Designing a minibinder for MORN repeat-containing protein 4

The target is MORN repeat-containing protein 4 from Podoplea, possibly a single domain of it: MEEQLELGKSYEKVVTLKKKHGKCGSYTHNDGSLFIGDFDENGVKSGMGHLEVPNGSTYDGQFQKGLPNGVGIMRFPDSSRYEGEFMQGWFHGHGVFQTIGGMKFEGEFRGGRIWGNGLLTFNDGKVGSEGYFQDSRFSRDGVAKDDIKKSRKIANFARRICNETSYDVGNGWKTEEQEQNEAIEVGADI

The starting binder is: MSEEDLSPEERVQRAFKRIIVTLIKNFRSVGLLDEEKHEKIVEYFRREMEKYSPELAEEFLREMEE

The two are predicted to dock like this:
């Protein structure tokens, strides 16, 4: 257990890094990336975490073997986002992808590609396609209700687990991140 | 091909590119994007991808032409 990564020079060592049980810490990479979250006994990212990369992208969610794996939320610098399942750093499983400007896909992903059943809509609810997509192409009309429902459930779950594990990610970052300061951390809650 | 060697960040960047291509092409094909809107949206995302790398933006444009 002494193999945990260097607790970062994060000025927030006293921050409310909170988890029910297990190891939690922060780590600042040489390239400027910041991770706040859980580590396994070998010091590898595992469990819940928050990752910021220098280009402005962030990930909140589950990690396994150092990579996004399980359920989480990826946010891009332009405010596009993916909420759903991840496998080893790829969007994989059911999820919801939404762009700034209102294009939204709800359905199945494999290896970072739209693949499987789903629904593509525009910001006012106009429907692009519903049915089966293969290798990022719409293949045929079909009923995707079950996959849409699963994708919405997974996205809601992603938001819930990320809210339950919120971290103070910055000491001066201004945007609409007021919630991390409003939530009295449940750091004593185990 | 060499996706096994991609860093986590590169995997996400490629996924972003691929998904955006899919979304734009589908809306174009079903008539929800006229030519002017299509060109604006393509240019918007080309610029966003160029922030990651010129190579990603070039790949995006190439795939949009397929």
């Amino acid at each position: 257990m002494e193999e945990q990564l260097e607790l970062g020079k994060s000025y927030e060592k006293v921050v409310t890094l909170k988890k029910k049980h297990g190891k939690c810490g922060s780590y600042t990479h040489n390239d400027g990336s910041l991770f706040i979250g859980d580590f396994d006994e070998n010091g590898v990212k595992s469990g819940m975490g928050h990752l910021e990369v220098p280009n402005g992208s962030t990930y909140d969610g589950q990690f396994q073997k150092g990579l996004p794996n399980g359920v989480g939320i990826m946010r891009f610098p332009d405010s596009s986002r993916y909420e759903g399942e991840f496998m080893q750093g790829w969007f994989h499983g059911h999820g919801v992808f939404q762009t700034i400007g209102g294009m939204k896909f709800e359905g199945e992903f494999r290896g970072g590609r739209i693949w499987g059943n789903g629904l593509l809509t525009f910001n006012d609810g106009k429907v692009g396609s519903e049915g089966y997509f293969q290798d990022s192409r719409f293949s045929r009309d079909g009923v995707a209700k079950d996959d849409i429902k699963k994708s919405r459930k997974i996205a809601n779950f992603a938001r819930r687990i990320c809210n339950e594990t919120s971290y103070d990610v910055g000491n001066g970052w201004k945007t609409e991140e007021q919630e991390q300061n409003e939530a009295i951390e449940v750091g004593a809650d185990i | 091909m060499s996706e096994e060697d991609l860093s986590p960040e590169e995997r996400v960047q490629r996924a972003f590119k691929r998904i955006i291509v899919t979304l734009i092409k589908n809306f174009r094909s079903v008539g929800l994007l006229d030519e002017e809107k299509h060109e604006k949206i393509v240019e918007y995302f080309r610029r966003e991808m160029e922030k990651y790398s010129p190579e990603l933006a070039e790949e995006f444009l190439r795939e949009m032409e397929e």

All structures here are computed models, and the binding outcomes drawn from them are predictions, not measurements.

1. What does the replacement N26L do in the binder's first helix? Predicted affinity falls sharply. Asn26 packs against target Leu120 and hydrogen-bonds to Ser129. Leucine keeps Leu120, reaches Phe133 and makes a backbone hydrogen bond with Ser136, but the Ser129 bond disappears and the binder shifts. That polar link probably helps set the helix's position.

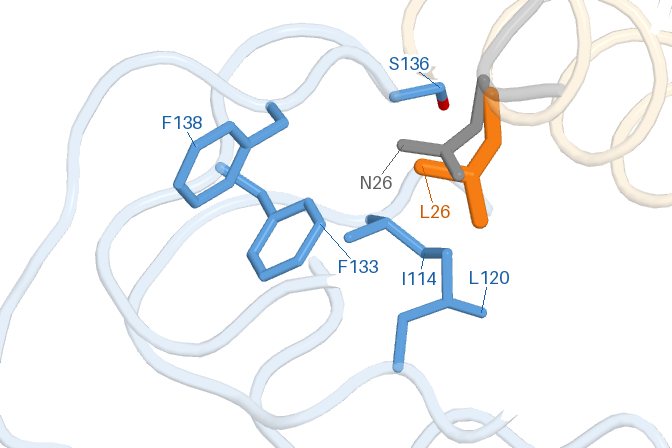
N26L near target Leu120, Phe133 and Ser136, with the old binder laid onto the new pose, the old side chain gray, the new one orange and target residues blue. Throughout, dashed lines are the polar contacts of just the one model drawn; the discussion ignores those that don't recur across predictions.

2. How does A15G, in the same helix, compare with the parent, the best design so far? The prediction is essentially unchanged, and the parent stays. Ala15 rests on target Phe91 and Gly112, whereas glycine only grazes them and Trp90. The methyl group seems dispensable, though new hydrogen bonds elsewhere may compensate.

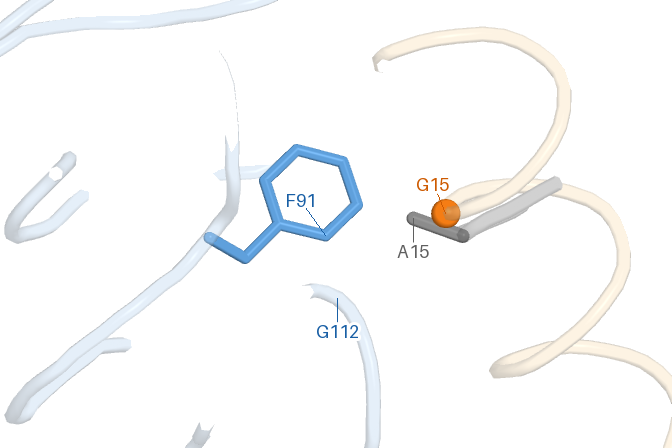
A15G beside target Phe91 and Gly112.

3. What follows from F27W, also in the first helix? The modelled interface deteriorates badly. Phe27 lies against target Met103, Leu120, Thr121, Phe122 and Gly128. Tryptophan keeps all but Gly128, yet the binder moves and its Thr22 loses a hydrogen bond to the target's Ser136 backbone. The larger ring probably cannot fit without displacing the helix.

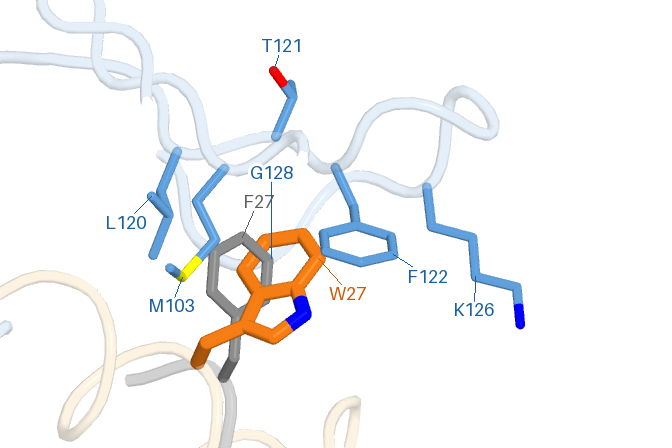
F27W among target Met103, Leu120, Thr121, Phe122 and Gly128.

4. How does I19F fare midway along that helix? This candidate scores far below the parent. Ile19 nestles among target Phe91, Phe97, Phe109 and Ile114. With phenylalanine, the model cannot place the binder reliably, so its new contacts are unknown. A rigid ring may be too bulky for this hydrophobic pocket.

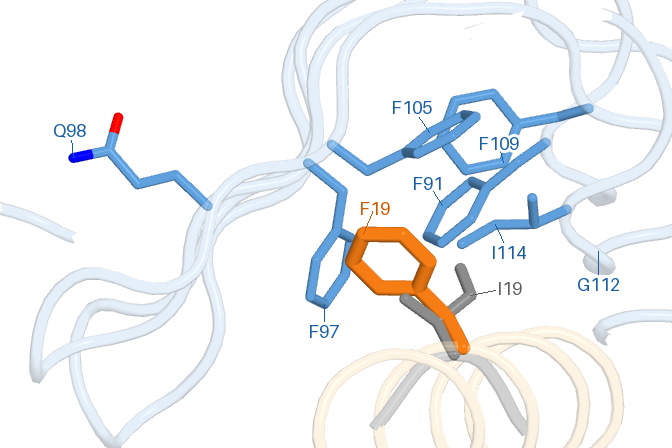
I19F laid onto the earlier design's pose, near target Phe91, Phe97, Phe109 and Ile114.

5. What about F45H in the second helix? It is predicted to weaken binding greatly. Phe45 covers target Thr99 and Met103, while the histidine candidate has no dependable bound arrangement. A smaller, more polar ring plausibly suits this patch less well.

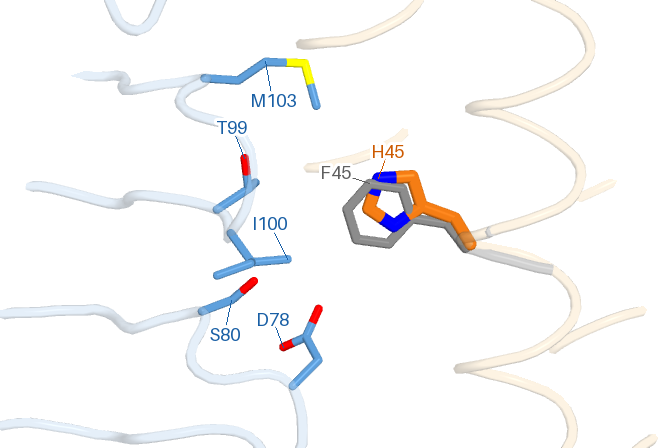
F45H laid onto the earlier design's pose, near target Thr99 and Met103.

6. Where does E9A, early in the first helix, leave the design? It comes out behind in the prediction. Glu9 sits near the like charge of target Asp31, and alanine removes that pairing and touches Val53. Elsewhere, binder contacts with target Arg113, Leu67 and Gly112 vanish as others form with Trp90. The local contacts alone do not explain the decline.

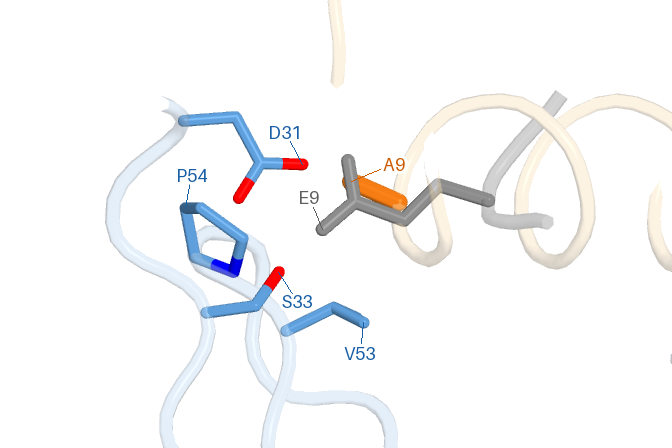
E9A near target Asp31 and Val53.

7. And E9V at the same position? Predicted affinity falls. Valine also trades proximity to target Asp31 for packing on Val53, while binder Glu3 loses its salt bridge to Arg113 and Thr22 its bond to the Ser136 backbone. A small nonpolar residue here seems to disturb the wider fit.

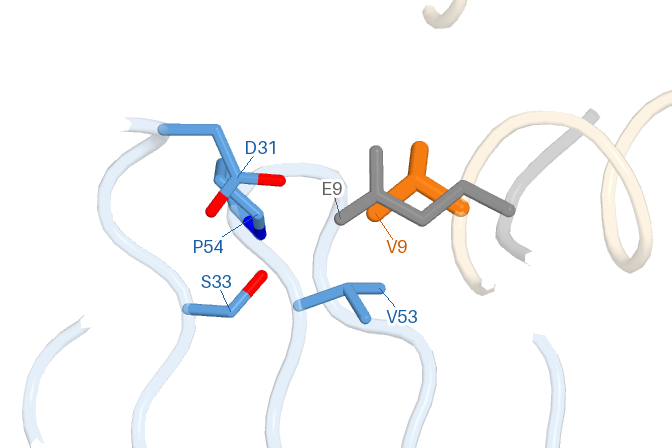
E9V near target Asp31 and Val53.

8. What happens with L32R, in the loop between the helices? The modelled interface improves, and this candidate becomes the parent. Leu32 packs on target Lys126, whereas arginine only brushes Phe122 and Val127, and some packing elsewhere is lost. These contacts do not account for the gain, although a charged side chain may suit a loop at the interface's edge.

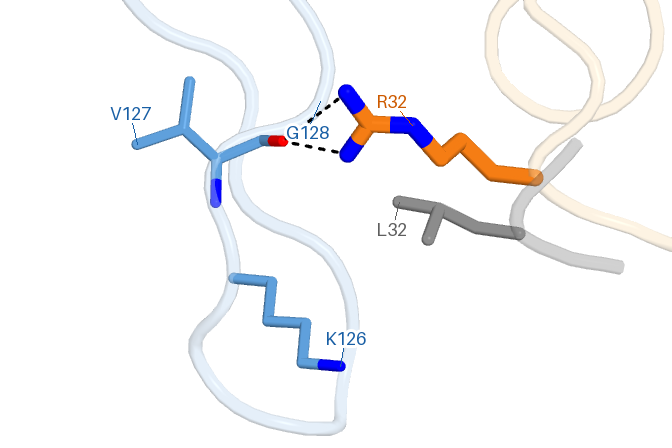
L32R near target Lys126, Val127 and Gly128.

9. With Arg32 in place, what does E3Y do near the binder's N-terminus? It scores about level with the parent and is not kept. Glu3 touches target Trp90 and forms a salt bridge with Arg113, while tyrosine finds no lasting partner. Those interactions apparently contribute little.

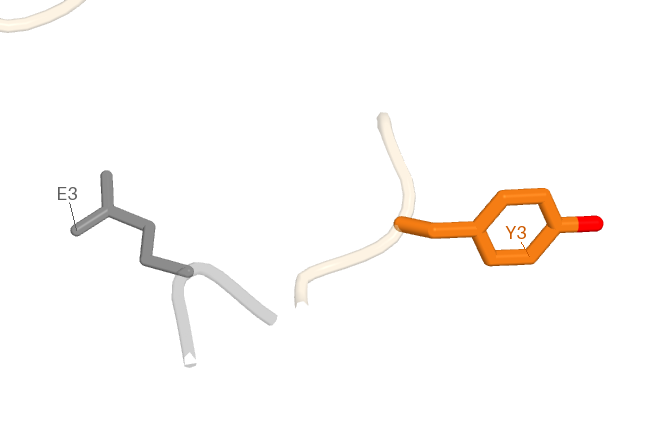
E3Y, with the old binder laid onto the new pose and no target residue close enough to draw.

10. How does the first helix take T22L? The replacement is predicted to weaken binding. Thr22 packs on target Ile114 and Ser136 and hydrogen-bonds to both the backbone and side chain of that serine. Leucine extends the packing to Phe133 and Arg137 but has no hydroxyl, and the added contact evidently cannot make up for the lost bonds.

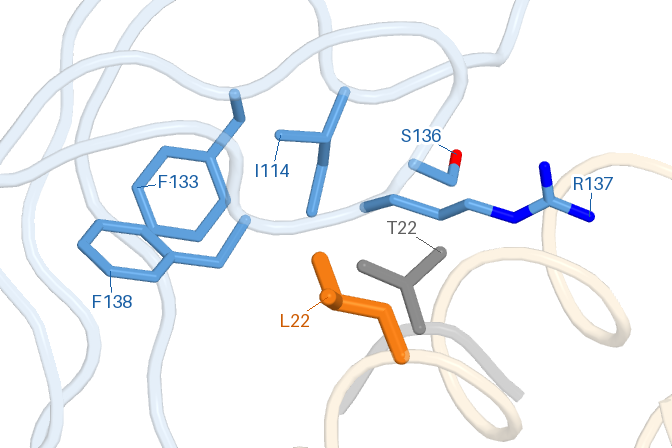
T22L among target Ile114, Phe133, Ser136 and Arg137.

11. What does N26L do in the parent carrying Arg32? The candidate comes out far behind in the prediction. Leucine packs on target Leu120, Phe133 and Arg137 and makes a backbone bond with Ser136, but again gives up asparagine's hydrogen bond to Ser129, and the binder shifts. The repeat strengthens the case for a polar partner to Ser129.

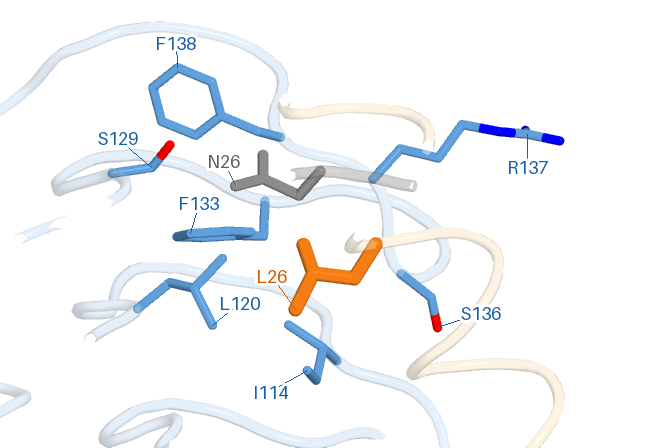
N26L near target Leu120, Ser129, Phe133, Ser136 and Arg137.

12. Does the charge reversal E3K matter? Predicted affinity holds roughly steady, and the parent stays. Lysine gives up Glu3's contacts with target Trp90 and Arg113 and settles on nothing else. As with tyrosine, the terminal loop appears free to leave the target at little cost.

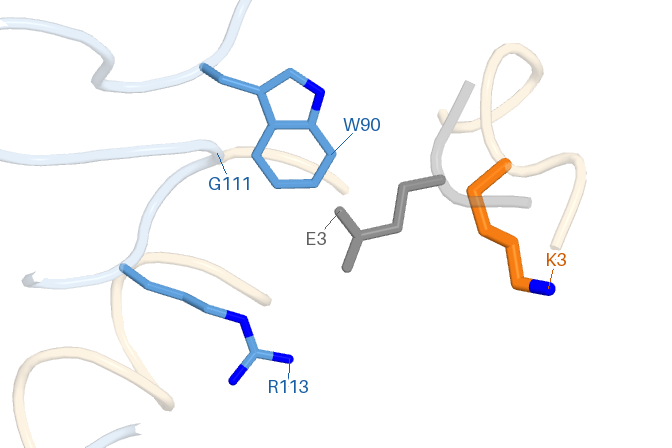
E3K near target Trp90, Gly111 and Arg113.

13. What comes of E9D? The modelled interface is about as good as before, so Glu9 remains. In this parent, Glu9 lies near target Asp31 and hydrogen-bonds to Asn55. Aspartate keeps that bond, draws away from Asp31 and touches Val53. Since alanine and valine also reach Val53, the carboxylate seems to be what counts, though they were tried in the earlier parent.

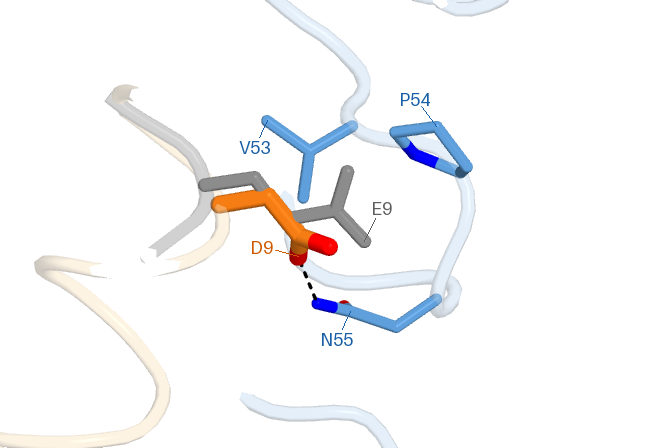
E9D beside target Val53, Pro54 and Asn55.

14. How does T22I compare? It scores below the parent. Isoleucine shares threonine's branched shape and packs on target Ile114, Ser136 and Arg137, but loses the hydrogen bonds to Ser136. Together with the leucine result, this points to the hydroxyl as the useful feature.

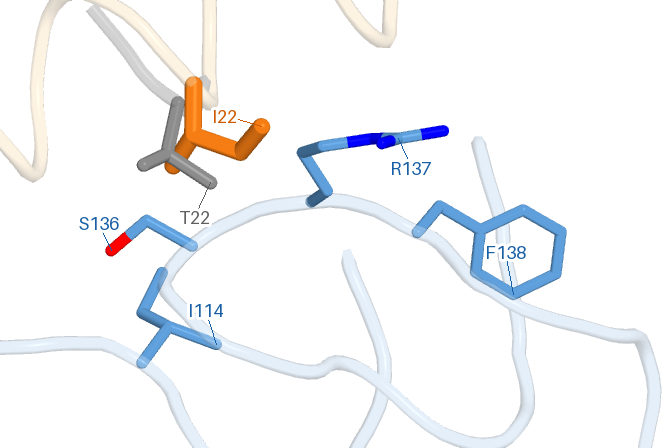
T22I among target Ile114, Ser136 and Arg137.

15. What is the effect of N26H? Predicted affinity rises, and the replacement is kept. Like asparagine, histidine touches target Leu120 and hydrogen-bonds to Ser129, and its ring also packs against Ser129 and Phe138. Elsewhere, binder Ile41 gains contact with target Ile190. Histidine probably succeeds by adding surface while preserving the bond that leucine loses.

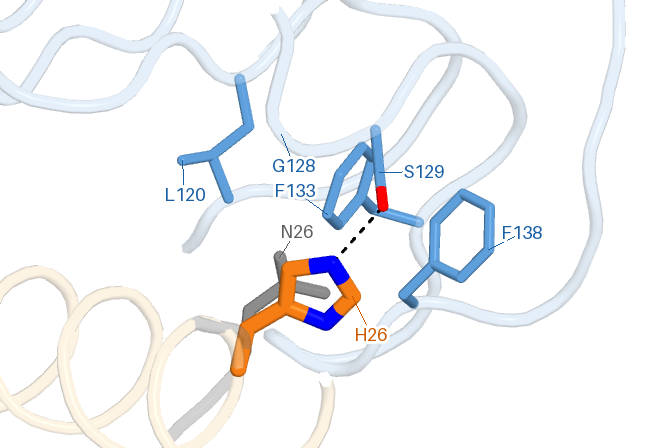
N26H among target Leu120, Ser129 and Phe138.

The best design overall carries L32R and N26H, has a confidently modelled interface and scores far above the start: MSEEDLSPEERVQRAFKRIIVTLIKHFRSVGRLDEEKHEKIVEYFRREMEKYSPELAEEFLREMEE

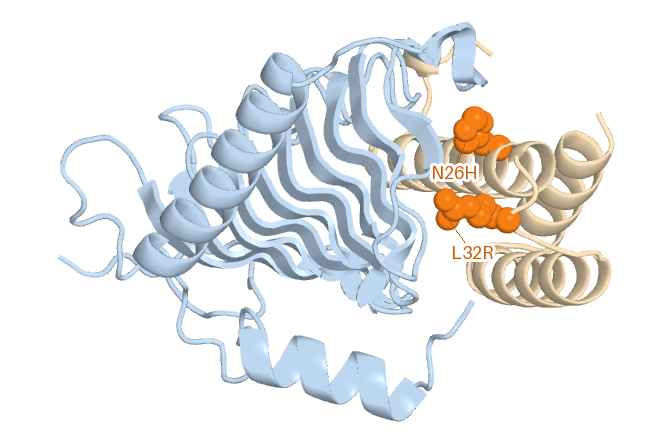
The whole final complex, with the target pale blue, the binder pale orange and the side chains changed by L32R and N26H as orange spheres.

The predictions favor a binder whose first helix lays well-fitted hydrophobic side chains across the target's strands. Binder Ile19 fills the pocket by target Phe91, Phe97, Phe109 and Ile114, and Phe27 covers Met103, Leu120 and Phe122. Binder Val12, Phe16 and Leu23 extend this face but are untested. From the second helix, Phe45 supplies a nonpolar ring over target Thr99 and Met103.

Alongside that core, the models prefer polar partners: binder Thr22 for target Ser136, His26 for Ser129, and an acidic residue at position 9 near Asn55. Arginine is favored at binder position 32, where in the final model it packs on target Phe122 and hydrogen-bonds to the Val127 backbone. Binder position 3 tolerates tyrosine or lysine, and position 15 glycine. The changes to avoid, as predicted, are bulkier rings at 19 or 27, histidine at 45, and nonpolar replacements at 9, 22 or 26.